User: The target is a right handed beta helix domain-containing protein from Bacillaceae, possibly just one domain of it.

Target sequence: MHSNDLVGNRQGILIILGTPDTLIEDNRITAGEDSKAGIEVRNAPGTKLQGNHITGGTEEFWPIRLSEDRGTDGRGKGIPSGIRIEGNVIRQAANGIRIDAGEDLSMVENVVDGIDGAELRVAEGIKVSRSAN

Starting minibinder: SEIRERFKAFIKNLPGSVDPELIDILEAIFDSIAEDLGEDVSSVIFNVPSSGITRRLYIDEDGNFQLERLN

Expert: All structures and outcomes here are computed rather than measured, with effects on binding inferred from models of the complex.

User: The first step is S43N, in the binder's first strand. What happens?

Expert: The prediction is essentially unchanged, so the starting design remains the template. Like serine, Asn43 pairs through its backbone with the target's Gly12 and Leu14. It adds a side-chain hydrogen bond to the Gly12 backbone but loses contact with the target's Ile13, a trade that may even out.

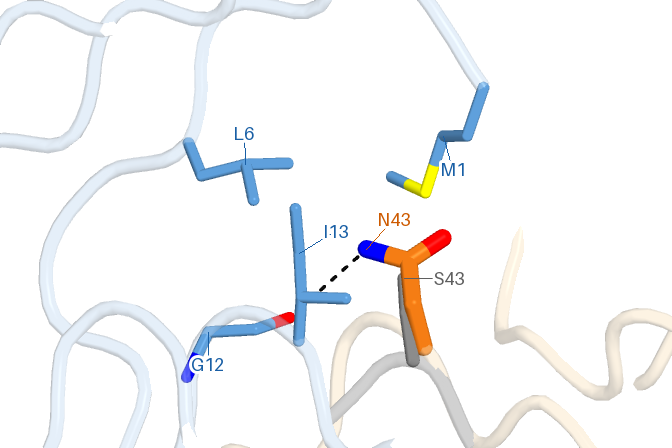
S43N near target Met1, Leu6, Gly12 and Ile13, with the old side chain gray, the new one orange and target residues blue. Here and below, any dashes link polar atoms that lie close in one sampled model; only those that persist from model to model count as bonds in the text.

User: What about V44W, next along that strand?

Expert: It comes out behind in the prediction and is dropped. Val44 rests against the target's Ile16, whereas the tryptophan variant cannot be placed reliably. The large ring may not fit there, though no dependable contacts confirm that.

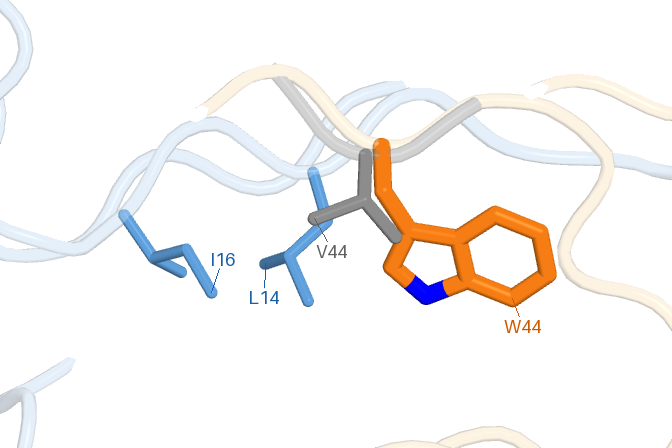
V44W with target Leu14 and Ile16.

User: And S42Y, S43Y and F46N together, in that strand and the preceding loop?

Expert: The modelled interface deteriorates sharply, and the template stays. In the template, Ser42 hydrogen-bonds to the backbone of target Gln11, Ser43 pairs with the target's strand, and Phe46 lies against target Leu17. The variant has no trustworthy pose. Crowding by the tyrosines or loss of the phenylalanine's hydrophobic contact could be responsible, but their effects cannot be separated.

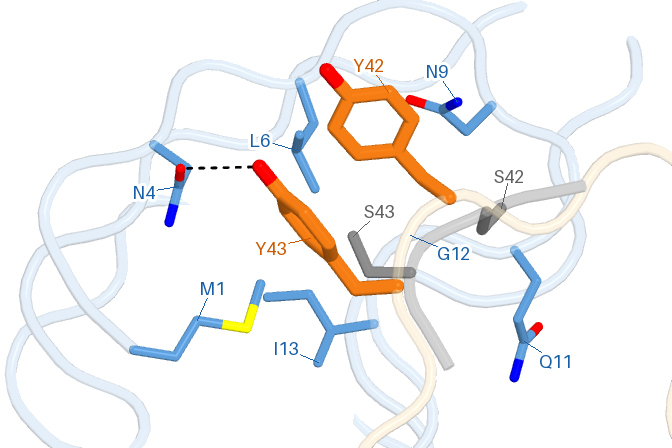
S42Y and S43Y with target Met1, Asn4, Leu6, Asn9 and Gln11 to Ile13.

User: How does S32E, in the second helix, fare?

Expert: It comes out ahead in the prediction and becomes the template. Ser32 only grazes the target's Thr72, while the longer, negatively charged Glu32 forms a salt bridge with the target's Arg42. That pairing probably explains the gain, perhaps helped by the binder's Val44 now also touching target Leu14.

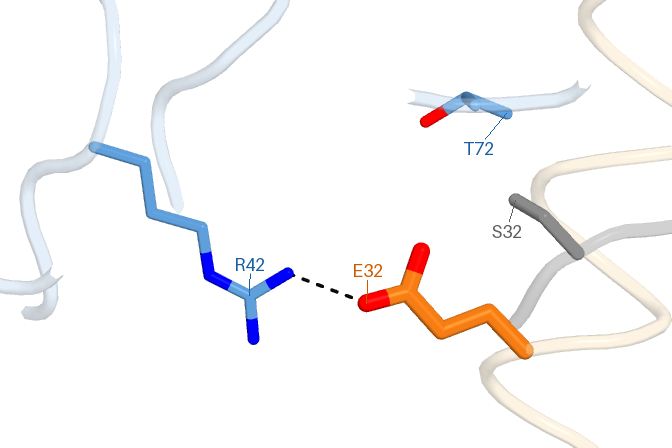
S32E with target Arg42 and Thr72.

User: What does N47R do, further along the first strand?

Expert: The modelled interface deteriorates, so Asn47 stays. Both residues touch the target's Thr19 and hydrogen-bond to it through their backbone, and arginine also reaches target Gly18. These contacts do not explain the setback.

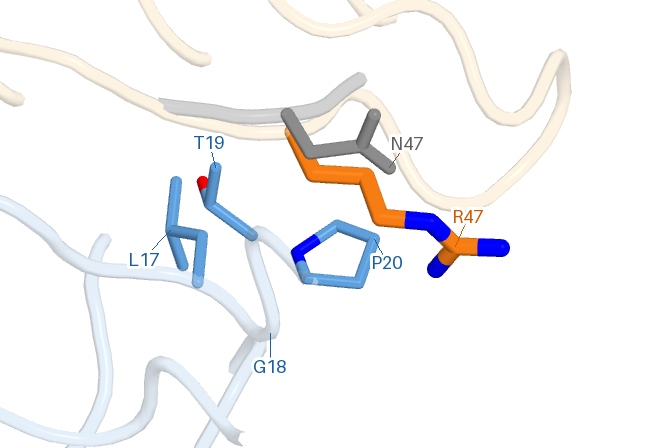
N47R with target Leu17, Gly18, Thr19 and Pro20.

User: Back at position 43, what about S43I?

Expert: This falls behind the template in the prediction and is not kept. Ile43 preserves the backbone pairing and the contact with target Ile13, and adds hydrophobic contact with target Met1 and Leu6. However, the neighbouring binder loop changes its contacts, with Ser42 hydrogen-bonding to the backbone of target Gln11 instead of Gly12. A branched side chain may sit awkwardly here despite touching more.

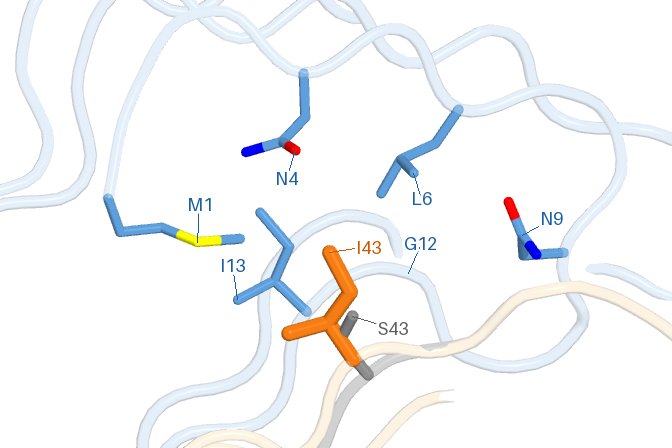
S43I with target Met1, Asn4, Leu6, Asn9, Gly12 and Ile13.

User: The next step combines L37F in the loop, N47R again, and I59T in the second strand. How does it go?

Expert: The modelled interface improves greatly, and all three substitutions enter the template. Positions 37 and 59 have no consistent target contact before or after, and Arg47 again meets target Gly18 and Thr19. Along the binder's second helix, Glu21 now touches target Arg75 and Ile25 touches target Leu17, although Asp24 approaches the similarly charged target Asp73.

Since N47R alone loses ground, the other substitutions seem to matter, perhaps by adjusting how the helix sits. None can be credited individually.

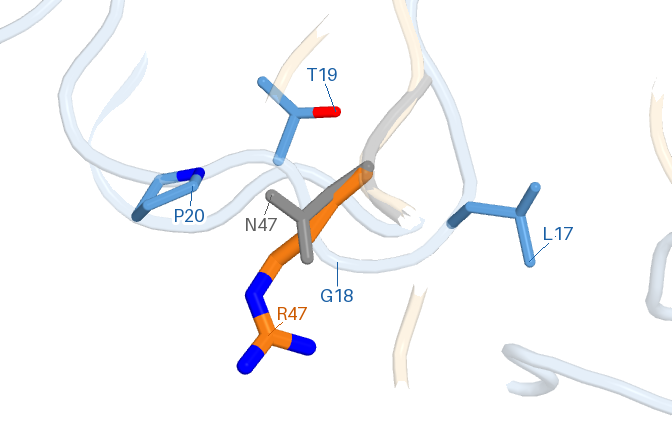
N47R with target residues Leu17 to Pro20.

User: What about S42E, just before the first strand?

Expert: The prediction puts it ahead, and it is carried forward. Ser42 touches target Gln11 and hydrogen-bonds to the backbone of Gln11 and Gly12. Glu42 keeps the backbone pairing with Gly12, but reaches further, touching target Asn9 and bonding to the backbone of Arg10 as well as Gln11. A carboxylate is a good acceptor for backbone amides, which plausibly outweighs the lost contact between binder Thr54 and target Thr19.

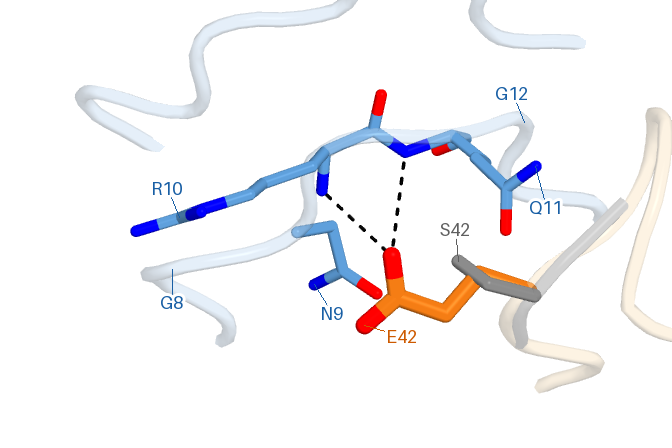
S42E with target Gly8, Asn9, Arg10, Gln11 and Gly12.

User: How does S43I fare on this template?

Expert: It comes out far behind in the prediction, so serine stays. Ser43 now hydrogen-bonds to the target's Asn9, which an isoleucine side chain cannot do. Ile43 again touches target Met1, Leu6 and Ile13, but the pose shifts and binder Asp40 loses its bonds to target Gly12 and Ser35. The hydrophobic contact apparently cannot pay for disturbing this polar network.

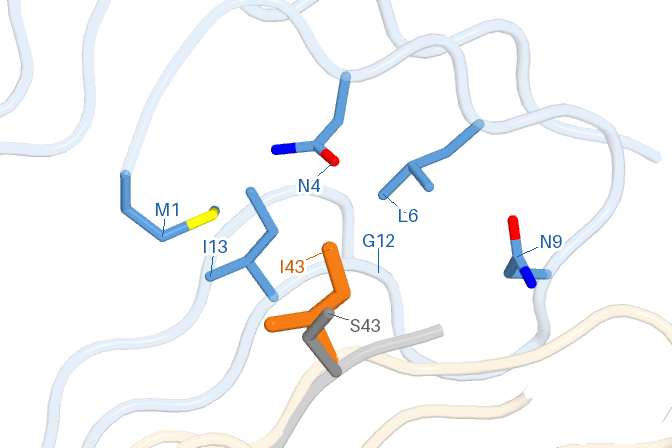
S43I among target Met1, Asn4, Leu6, Asn9, Gly12 and Ile13.

User: And V44A, in the same strand?

Expert: The modelled interface deteriorates markedly, and Val44 is retained. Valine nestles against the target's Leu14 and Ile16, whereas alanine only brushes Leu14. The binder's Ile25 and Ala28 also lose touch with target Arg75 and Asp73. Together with the tryptophan result, this suggests a site suited to a medium-sized hydrophobic side chain.

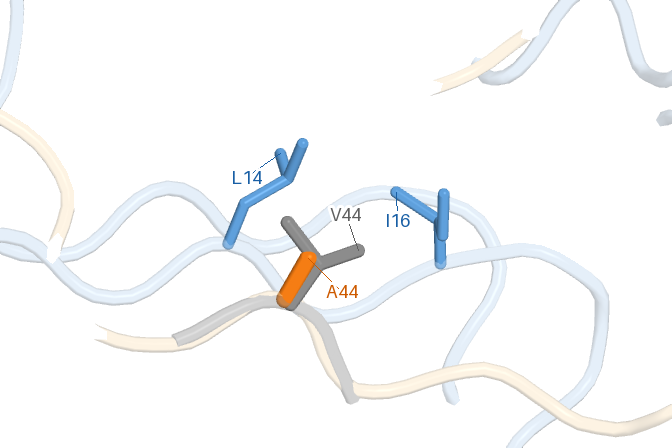
V44A with target Leu14 and Ile16.

User: What happens with G38I, in the loop before that strand?

Expert: It trails by a wide margin in the prediction and is set aside. Gly38 makes a backbone hydrogen bond to target Gln11, while Ile38 has no lasting target contact. Binder Asp40 leaves target Gly12 and Ser35 for a salt bridge and backbone pairing with target Arg10. Glycine probably permits a loop shape that isoleucine resists.

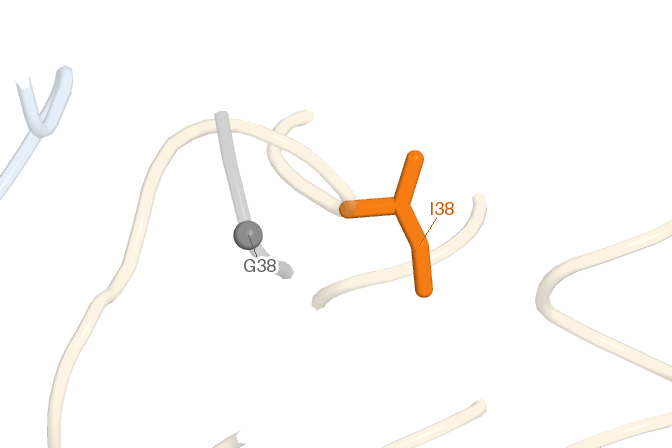
G38I, with the old binder laid onto the new pose and no target residue near enough to draw.

User: What about R47V, back in the strand?

Expert: The modelled interface deteriorates substantially, so Arg47 remains. Val47 keeps the backbone bond to target Thr19, but touches target Pro20 in place of Gly18. The salt bridge between binder Glu21 and target Arg75 also disappears. Arginine may help the helix sit well in this template, although it was no advantage in the earlier one.

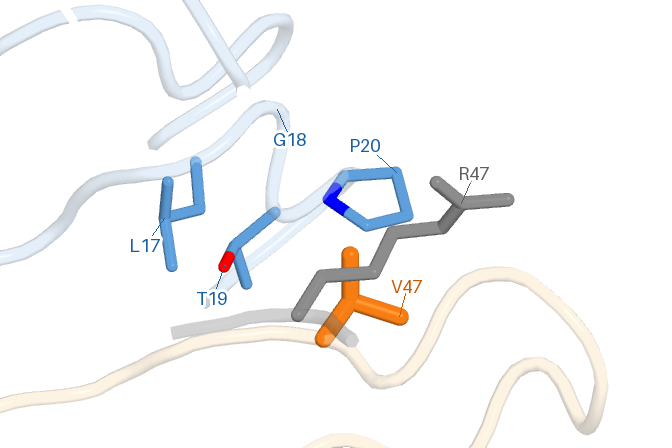
R47V with target Leu17, Gly18, Thr19 and Pro20.

User: How do V41I and E42D in the loop fare with T54R in the second strand?

Expert: Together they land far behind in the prediction, and none is kept. Ile41 touches target Leu14, where valine only skims Gly12, and position 54 trades target Asn4 for Thr19. The shorter Asp42 keeps its backbone pairing with Gly12 but loses glutamate's contacts with target Asn9, Arg10 and Gln11. Binder Glu21 loses its salt bridge too. Those losses may matter, but no single substitution can be blamed.

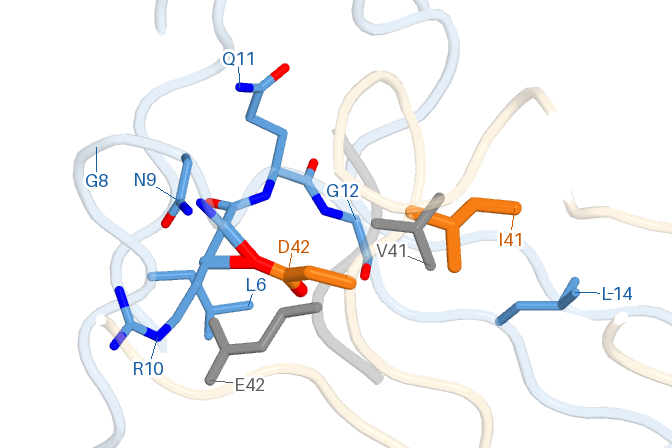
E42D and V41I with target Leu6, Gly8 to Gly12, and Leu14.

User: And D40G, E42D and S43I, where the loop enters the strand?

Expert: This step brings a steep deterioration in the modelled interface, leaving the template as it is. Asp40 pairs with target Gly12 and hydrogen-bonds to the Ser35 backbone, while Gly40 only grazes target Val7, Gly8 and Asn9. Asp42 bonds to target Asn9 through Gly12 in a shifted pose, and Ile43 again exchanges serine's bond to Asn9 for hydrophobic contacts. S43I is already very costly alone, so the other substitutions' shares are unclear.

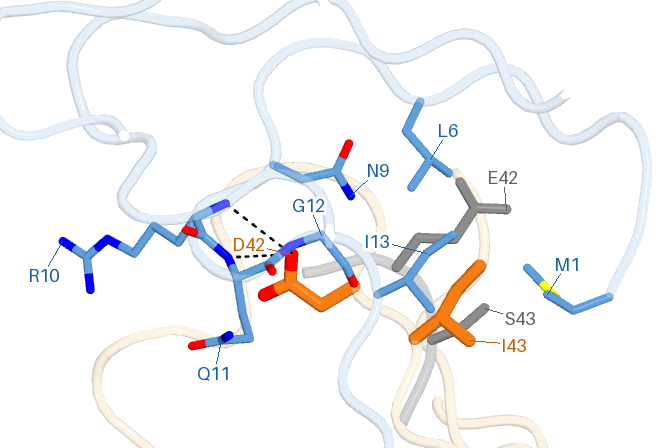
S43I and E42D with target Met1, Leu6 and Asn9 to Ile13.

User: What does I25L do, in the second helix?

Expert: The prediction comes out about level, and Ile25 stays. Isoleucine touches target Leu17 and Arg75, and leucine only Arg75. Binder Asp24 moves away from target Asp73, but binder Glu39 approaches target Asp34, swapping one like-charge encounter for another. The position seems to tolerate either hydrophobic shape.

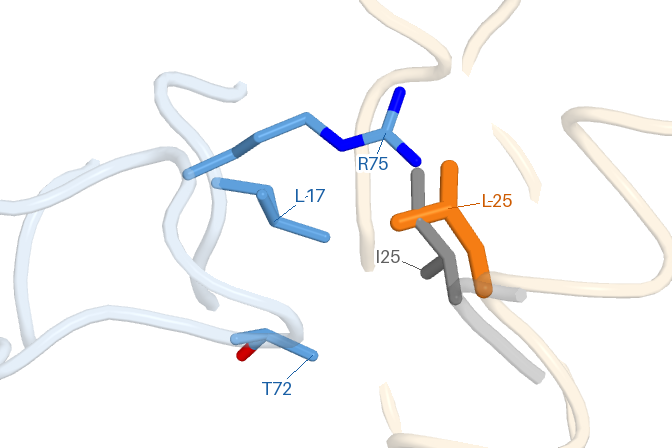
I25L with target Leu17, Thr72 and Arg75.

User: And its neighbour, with D24K?

Expert: The modelled interface holds steady, so the template is unchanged. Asp24 lies near the target's Asp73, and reversing its charge removes that potential repulsion. Yet Lys24 makes only glancing contact with target Asp73 and Arg75, and binder Pro49 loses touch with Arg75. The repulsion may simply cost little.

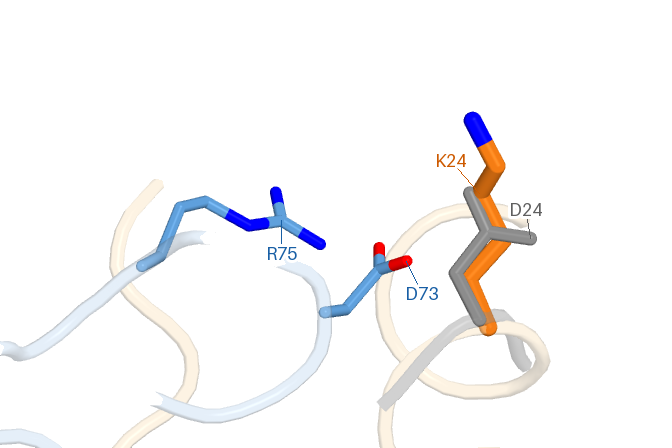
D24K with target Asp73 and Arg75.

User: Which design is best overall?

Expert: The template carrying S32E, L37F, S42E, N47R and I59T comes out far ahead of the start in the prediction, with a confidently modelled interface.

Final sequence: SEIRERFKAFIKNLPGSVDPELIDILEAIFDEIAEDFGEDVESVIFRVPSSGITRRLYTDEDGNFQLERLN

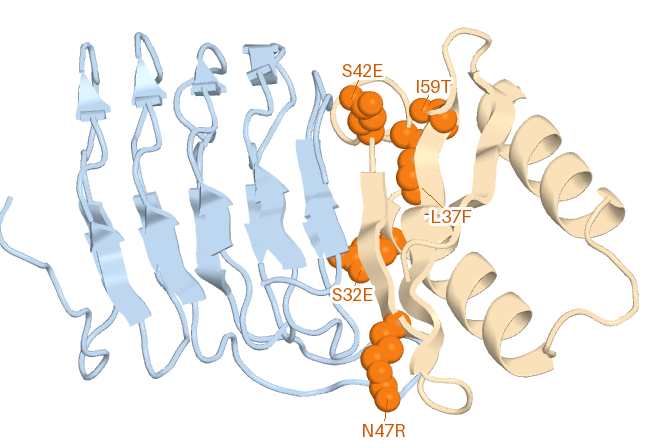
The whole final complex, with the target pale blue, the binder pale orange and side chains that differ from the start as orange spheres.

User: What does this target want from a binder?

Expert: The predictions favor a strand whose backbone, at binder Ser43 and Ile45, pairs with target Gly12, Leu14 and Ile16. Position 43 suits a small polar side chain, and position 44 a medium hydrophobic one against target Leu14 and Ile16. Binder Ile45 and Phe46 extend the hydrophobic contact over target Leu6 and Ile15 to Leu17.

In the preceding loop, they favor Gly38 and a glutamate at 42 that reaches the backbone of target Arg10 and Gln11, with Asp40 held against target Gly12 and Ser35. On the helix, binder Glu32 and Glu21 complement target Arg42 and Arg75, while position 25 accepts isoleucine or leucine. Arg47 is favored only in the company of Phe37 and Thr59.

The substitutions to avoid, by these predictions, are isoleucine at 38 or 43, alanine or tryptophan at 44, and valine at 47. Extra hydrophobic contact is not expected to help when it unsettles the loop's hydrogen bonds.